Side-chain edits in an antibody Fv directed at CutA

Target, the divalent-cation tolerance protein CutA of Mariprofundus erugo: MAHISIIQTTLGSPDDAEKITTALLDEHLAACVQTSGPIISSYRWQGNIDNSREWRLTIKTTEANCPAVVSWLEAHHPYQTPEIIWQSLGCTDAYAAWCHDSVRQEQGE

Starting Fv: VH: QVQLQQSGPGLVKPSGTLSLTCAVSGASLSIVSYLSWVRQSPGRGLEWIGGIYVDGKAKYSPSLKSRVTMSVDQPKNQFSLHLTSVTAADTAVYYCARQHGVSEYWGQGTLVTVSS VL: DIQLTQSPSSLSVSVGDRVTITCRASQAIYKFLAWYQQKPGKAPKLLLYAASYLQSGVPSRFSGSGSGTDFTLTISSLQPEDFATYYCQHFYGLHFFGGGTKVEIK

Backbone model:
Amino acid sequence: MAHISIIQTTLGSPDDAEKITTALLDEHLAACVQTSGPIISSYRWQGNIDNSREWRLTIKTTEANCPAVVSWLEAHHPYQTPEIIWQSLGCTDAYAAWCHDSVRQEQGE
Amino acid sequence: QVQLQQSGPGLVKPSGTLSLTCAVSGASLSIVSYLSWVRQSPGRGLEWIGGIYVDGKAKYSPSLKSRVTMSVDQPKNQFSLHLTSVTAADTAVYYCARQHGVSEYWGQGTLVTVSS
Amino acid sequence: DIQLTQSPSSLSVSVGDRVTITCRASQAIYKFLAWYQQKPGKAPKLLLYAASYLQSGVPSRFSGSGSGTDFTLTISSLQPEDFATYYCQHFYGLHFFGGGTKVEIK
């Protein structure tokens, strides 16, 4: 059974979502980054229920790359305490192969 | 082939500053490259010193944080370690490493001796 | 800070033996663990990344398992070139190493 990793985070603007998407794809850390939004996030903050508009990134990558993506997001996310969550999911063999090929880096880089 | 070449003095006086540079060939330092330094005292295990991304985002070992800085010279494809106020306890072989996704390459190691 | 405890600290083994080395994290670290091999006078060599993923060029006799706090490096049939010291490292936040496991010829 083939597996990939899904990593999710949210951002306060579509521009930030695009910057992160470009960084991950251009550097071959992710096979696919899906942006959805705007979404409404509701949470308790400083004693009140707050609502904010956000954009969700769903990042598809290999299980091997998942720690590098998570570490990079934590270092570069614009929020002080960002949502960075991940999961290993079963997938078809063809999709797993496509993901592995998409994050494959050439020898010497 | 990616190679990391270390340079810097192998002898440093007590209370001085240890300075090492790691030059990378065969790959560019990109915004996702994680650049680190590790040391190993004679006959002892590996000790992580710190790591940095090209935009200056860094973390350092808590035991060294007050004395250590790292920097990246992206145009020169180099990154550096500075450790101040050295003592004999800082005598070690120092290694640089570059991680880019799952790829990781190490420098050759530099023995730095802290002695009068 | 997350502490990594490796066991055993040393092993005396023969060529062909199955070798198992463990690394225990003081708190859960998911799969953010790497395994390194180091021979005297050489830089460490990354064997496994993300607990179980073999680096290019690493022989298939090396395998890794674990998630959370308990991790294992296995060498299914030890070869002469495998006598070395092995380190685990977690690589989220602070990248501390375990204390090492020296694998020696019996």

The site is largely helical. In the starting complex, VH faces target A23, E27, L29, W72, A75 and H76, while VL covers target E63, A64, P67, V70 and E74 and reaches W86 on a strand. Binder residues carry the prefix VH or VL, and unprefixed residues belong to the target. Numbering is sequential along each chain and follows no antibody scheme.

All structures and outcomes here are computed predictions, untested by experiment. Each mutant is made from the template, meaning the best design up to that point.

Mutant 1. VL F91V is a predicted improvement. This CDR-L3 position rests against target P67 with either side chain, so the smaller valine preserves the nonpolar contact. Around it, VL F32 gains contact with C66, VL Y92 meets S71 and VH K59 forms a salt bridge with E74, while VL A50 leaves P67. Removing bulk may let the neighboring residues settle against the helix. The edit enters the template.

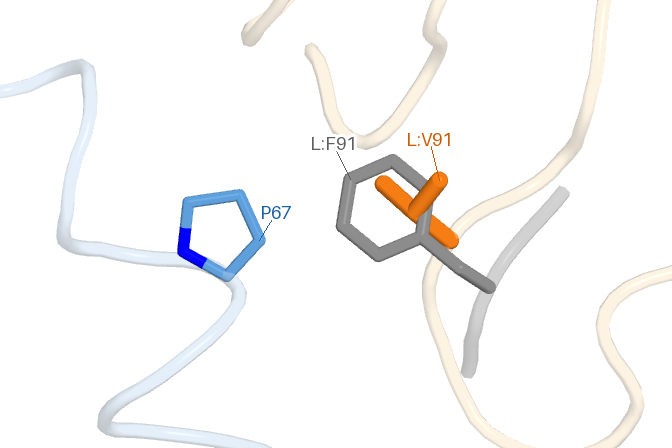
VL F91V beside target P67, with the old side chain gray, the new one orange and the target blue, as in all close-ups. Dashes in these pictures mark polar contacts in a single prediction; the text goes by what most predictions agree on, which may be fewer bonds.

Mutant 2. VH Y53G is predicted to be strongly unfavorable for binding. The CDR-H2 tyrosine lies against target W72, A75 and H76, and the mutant cannot be placed reliably on the target. Glycine offers no side chain to this partly aromatic patch and may also loosen the loop. The template keeps its tyrosine.

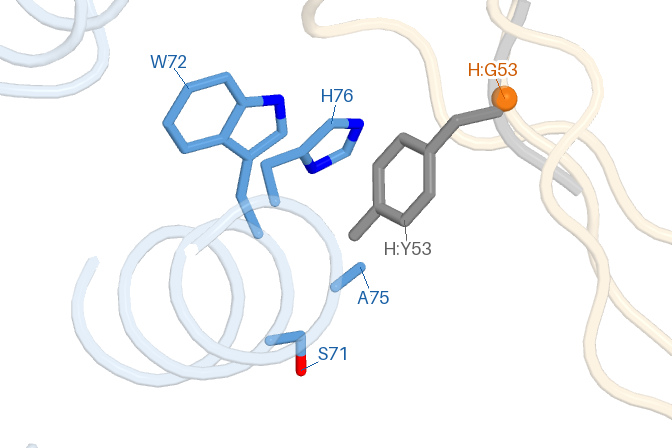
VH Y53G overlaid on the template's pose, with target S71, W72, A75 and H76.

Mutant 3. The mutant with VH H100R and VL H95Y is modelled as a stronger binder than the template. In CDR-H3, arginine keeps the histidine's hydrogen bond to the backbone of target E27, and its longer side chain also lies along L29 and Q105 and bonds to the latter. In CDR-L3, tyrosine hydrogen-bonds to S71, where histidine has no stable contact. The VH K59 salt bridge to E74 is among the contacts lost. Added reach plausibly helps at both positions, although their shares cannot be separated. Both edits are carried forward.

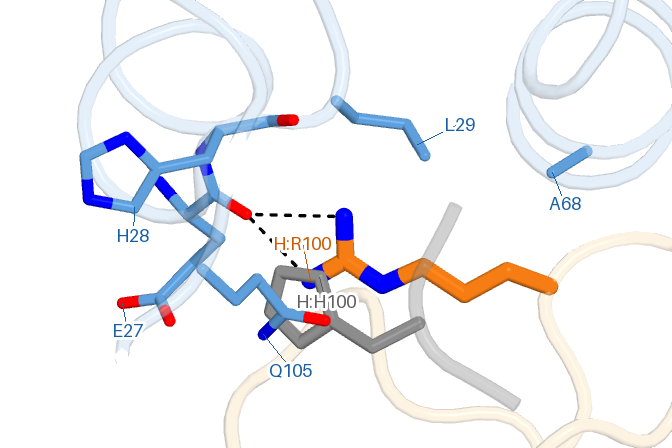
VH H100R with target E27, H28, L29, A68 and Q105, the previous binder overlaid on the new pose.

Mutant 4. VH R100S with VL F32V amounts to a large predicted setback. In the template, VH R100 spans target E27, L29 and Q105, and VL F32 in CDR-L1 covers C66, P67 and W86. The mutant has no dependable bound arrangement. Both replacements are probably too short to cover the same surfaces, but neither can be blamed alone, and neither is kept.

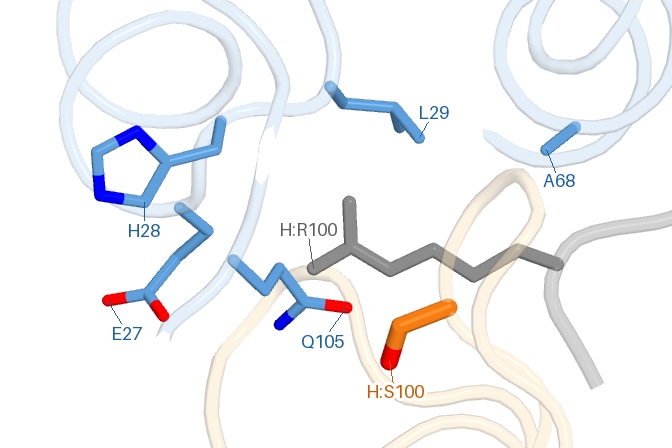
VH R100S overlaid on the template's pose, with target E27, H28, L29, A68 and Q105.

Mutant 5. VH Y53G with VL K31N is computed to be highly unfavorable for binding. The tyrosine, which now also bonds to the backbone of target W72, is removed together with the CDR-L1 lysine that forms a salt bridge with E63. No trustworthy pose emerges. The glycine edit is damaging by itself in mutant 2, so the cost of a neutral asparagine remains unknown. The template stands.

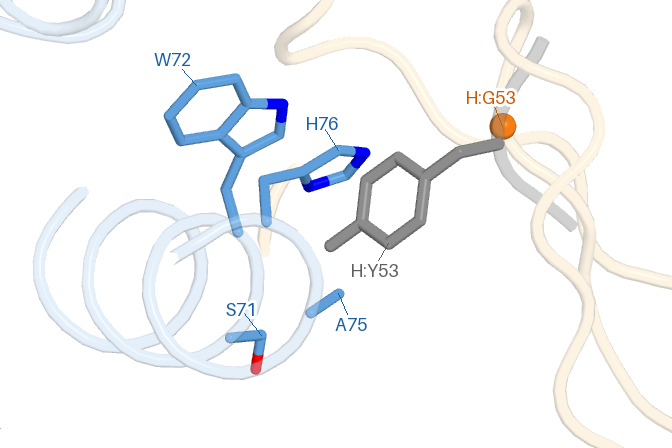
VH Y53G superimposed on the template's pose near target S71, W72, A75 and H76.

Mutant 6. Built from the template, the VH Y53I mutant is expected to be much the weaker binder. Isoleucine only grazes target A75 and H76 and lacks the tyrosine's packing and backbone hydrogen bond at W72. The salt bridge from VL K31 to E63 also disappears. Hydrophobic character alone seems insufficient here, and the patch appears to suit a long, flat ring with a polar tip. The edit is dropped.

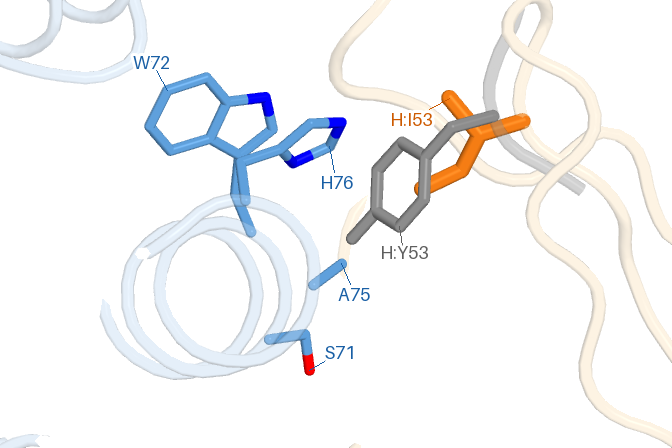
VH Y53I with target S71, W72, A75 and H76.

Mutant 7. VH R100P is a predicted setback. Proline makes no lasting target contact, giving up the arginine's hold on E27, L29 and Q105, and it may also constrain CDR-H3. New polar contacts appear elsewhere, from VH Y53 to the S71 backbone, VH K59 to E74 and VL Y53 to E63, while VL K31 loses its salt bridge. The gains apparently do not compensate, and arginine stays.

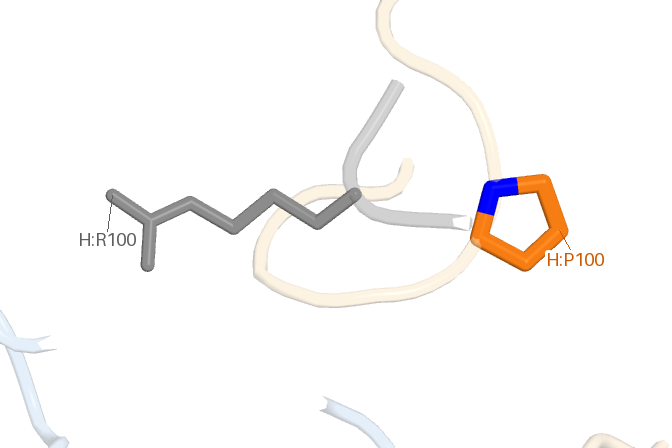
VH R100P, the previous binder overlaid on the new pose, with no target residue near enough to draw.

Mutant 8. VL A50K is predicted to be very unfavorable for binding. The CDR-L2 alanine sits against target E63, and with lysine no convincing complex is obtained. Although a positive charge could in principle pair with the glutamate, the likely difficulty is fitting a long side chain where a methyl group already touches the target. VL K31 also already supplies a countercharge. Alanine is retained.

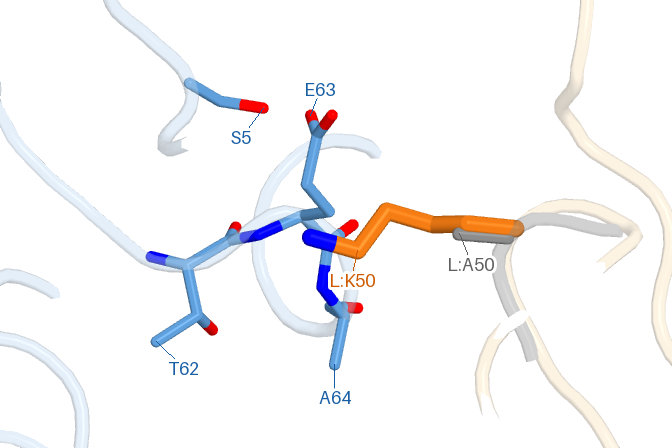
VL A50K overlaid on the template's pose, with target S5, T62, E63 and A64.

Mutant 9. The mutant carrying VL F32P and VL Y92N is modelled as a far weaker binder than the template. Proline keeps only a marginal contact with target P67, where phenylalanine covers C66, P67 and W86. In CDR-L3, asparagine touches W86 but gives up the tyrosine's packing on V70 and S71 and its hydrogen bond to E74. Losing two rings probably uncovers much of this nonpolar surface, despite a few new contacts elsewhere. Their separate costs are unresolved, and both edits are discarded.

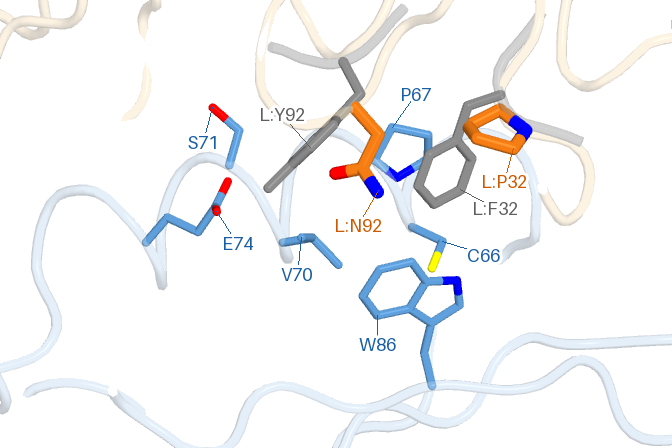
VL F32P and VL Y92N with target C66, P67, V70, S71, E74 and W86.

Mutant 10. For VL Y30S with VL V91H, the prediction is a large setback. Serine in CDR-L1 still touches target W86 and hydrogen-bonds to it, but lacks the tyrosine's bond to the S88 backbone. Histidine trades the valine's contact with P67 for a glancing one with S71. The pose shifts, and the hydrogen bonds from VH Y53 to W72 and VH R100 to Q105 are lost. One or both VL edits thus appear to disturb VH as well, and the template is unchanged.

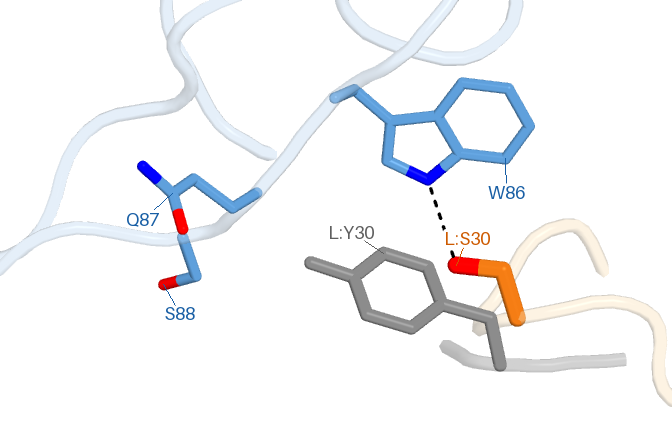
VL Y30S with target W86, Q87 and S88.

Mutant 11. VL V91F with VL Y95T is computed to be strongly unfavorable for binding. The restored phenylalanine only brushes target P67 and S71, and threonine, presumably too short, loses the tyrosine's hydrogen bond to S71. Nearby, VL Y92 exchanges its packing on V70 and S71 for W86. The result agrees with the preference for valine in mutant 1 but isolates neither edit. Neither is adopted.

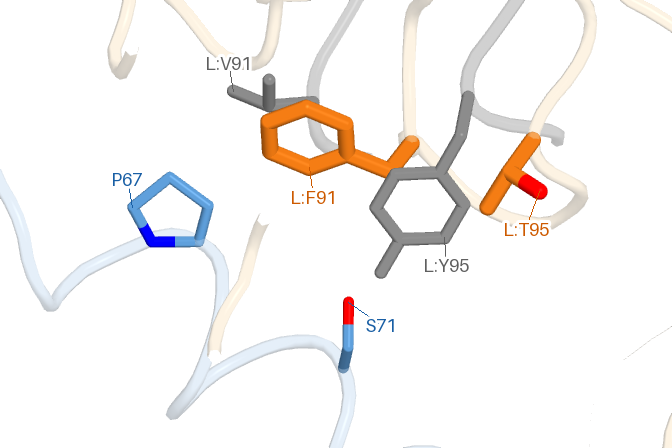
VL V91F and VL Y95T with target P67 and S71.

Mutant 12. Relative to the template, the VL V91S mutant is expected to bind far more weakly. Valine rests on target P67, whereas the serine mutant has no well-defined pose. Smaller size is therefore not enough at this position. A compact nonpolar side chain may be needed, either to meet the proline ring or to support the surrounding loops. Valine remains.

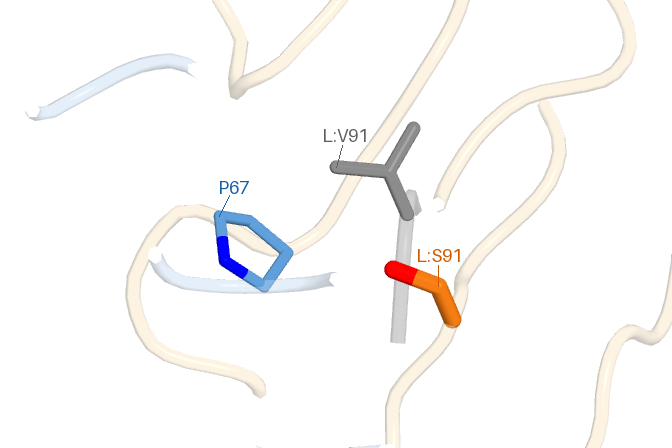
VL V91S beside target P67.

Mutant 13. VH V32M is a setback in the prediction. The CDR-H1 valine fits against target E27, L29 and W72, and methionine keeps all three while adding A23 and L24. The contacts do not explain the decline, although ordering a longer, more flexible side chain may carry a cost. The edit is not retained.

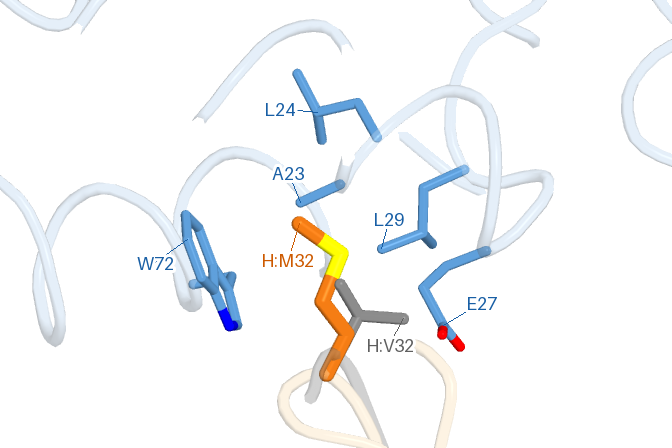
VH V32M with target A23, L24, E27, L29 and W72.

Mutant 14. VL F32Y is predicted to be highly unfavorable for binding. Tyrosine preserves the phenylalanine's contacts with target C66, P67 and W86 and adds a hydrogen bond to W86, so the contacts give no reason for the loss. Possibly, burying a hydroxyl in this nonpolar patch costs more than the bond returns. The template stays as it is.

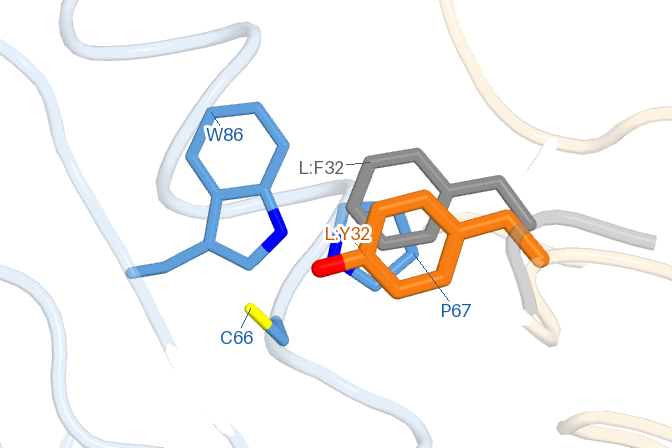
VL F32Y with target C66, P67 and W86.

Mutant 15. The VL F32W mutant is modelled as a stronger binder than the template. Tryptophan retains target C66, P67 and W86 and extends to V70. The gain comes even though VL V91 leaves P67 and VH R100 loses its hydrogen bond to Q105. The broader ring probably covers the patch more fully without bringing in a hydroxyl as tyrosine does. The edit joins the template.

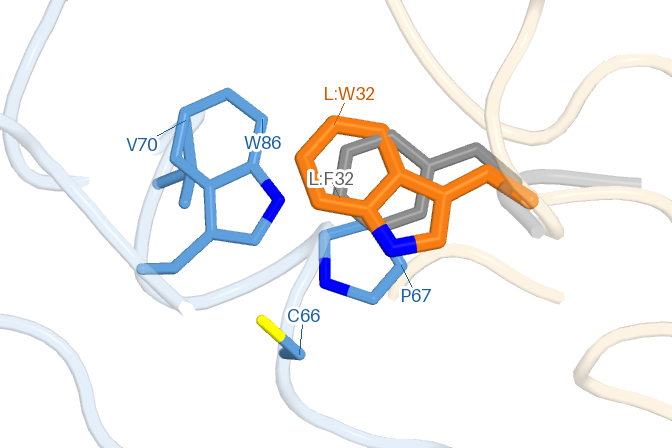
VL F32W with target C66, P67, V70 and W86.

Mutant 16. VH L35F is predicted to be a neutral change. Neither side chain at this CDR-H1 position makes a persistent target contact. Elsewhere, VH V32 picks up A23 and VL Y30 loses its bond to the S88 backbone. Exchanging nonpolar residues outside the contact surface seems to matter little here, and leucine is kept.

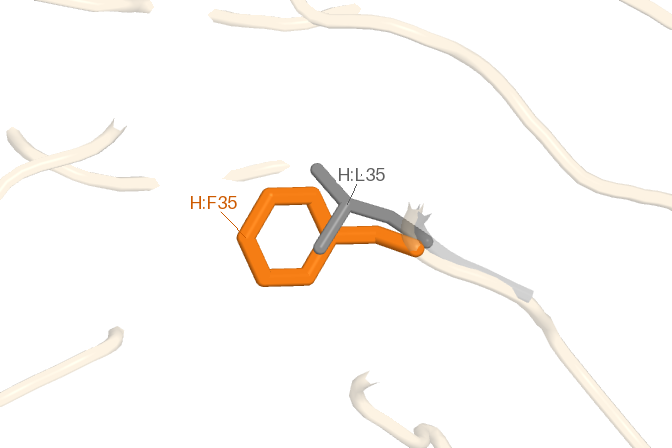
VH L35F, with no target residue near enough to draw.

Mutant 17. VL W32F with VL Y92S is computed to be unfavorable for binding. Phenylalanine touches the same target residues as tryptophan, but serine only skims V70 and E74 and loses the tyrosine's hydrogen bond to E74. VL V91 regains P67, while contacts with Q105, S88 and E63 are lost elsewhere. Reduced aromatic surface is a plausible cause, though reversing the gain of mutant 15 leaves the serine's own cost uncertain. Neither edit is kept.

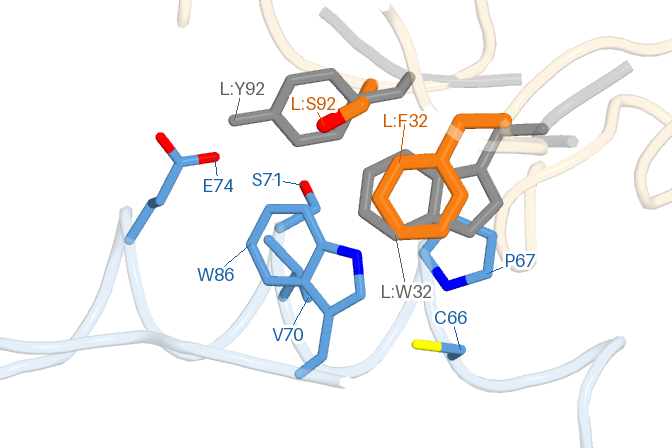
VL W32F and VL Y92S with target C66, P67, V70, S71, E74 and W86.

The best design overall is mutant 15, which carries VH H100R, VL F32W, VL F91V and VL H95Y. It is predicted to be a far better binder than the starting Fv, and its interface is modelled with confidence.

Final Fv: VH: QVQLQQSGPGLVKPSGTLSLTCAVSGASLSIVSYLSWVRQSPGRGLEWIGGIYVDGKAKYSPSLKSRVTMSVDQPKNQFSLHLTSVTAADTAVYYCARQRGVSEYWGQGTLVTVSS VL: DIQLTQSPSSLSVSVGDRVTITCRASQAIYKWLAWYQQKPGKAPKLLLYAASYLQSGVPSRFSGSGSGTDFTLTISSLQPEDFATYYCQHVYGLYFFGGGTKVEIK

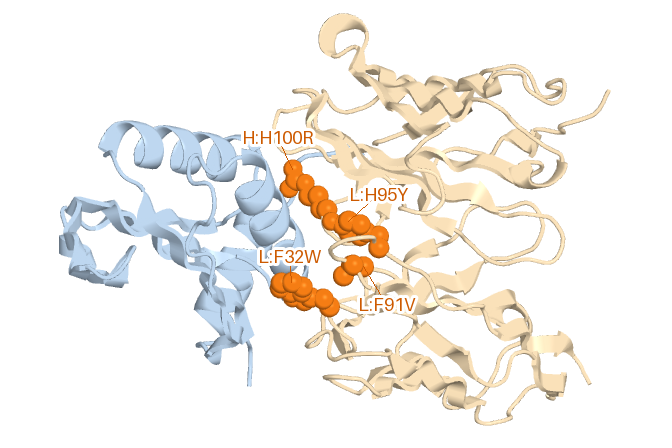
The final complex, with the target pale blue, the binder pale orange and side chains that differ from the start as orange spheres.

Against CutA, the predictions favor aromatic cover of two patches. Target C66, P67, V70 and W86 are best served by tryptophan at VL 32, with phenylalanine next and tyrosine far behind. Target W72, A75 and H76 favor tyrosine at VH 53, which neither glycine nor isoleucine can replace.

Around these patches, the favored design uses long side chains with polar ends. VH R100 bonds to the backbone of E27 and H28 and lies along L29 and Q105. VL Y30 reaches S88, VL K31 pairs with E63, VL Y92 bonds to E74 and VL Y95 to S71, although these four positions are edited only alongside others. Compact nonpolar residues are preferred at three further positions: valine at VL 91 and VH 32, and alanine at VL 50.

The predictions argue against stripping interface rings, replacing VH R100 with proline, making VL 91 polar or bulky, and lengthening VL 50 or VH 32. An extra contact, a new hydrogen bond or a nearby opposite charge does not by itself improve predicted binding.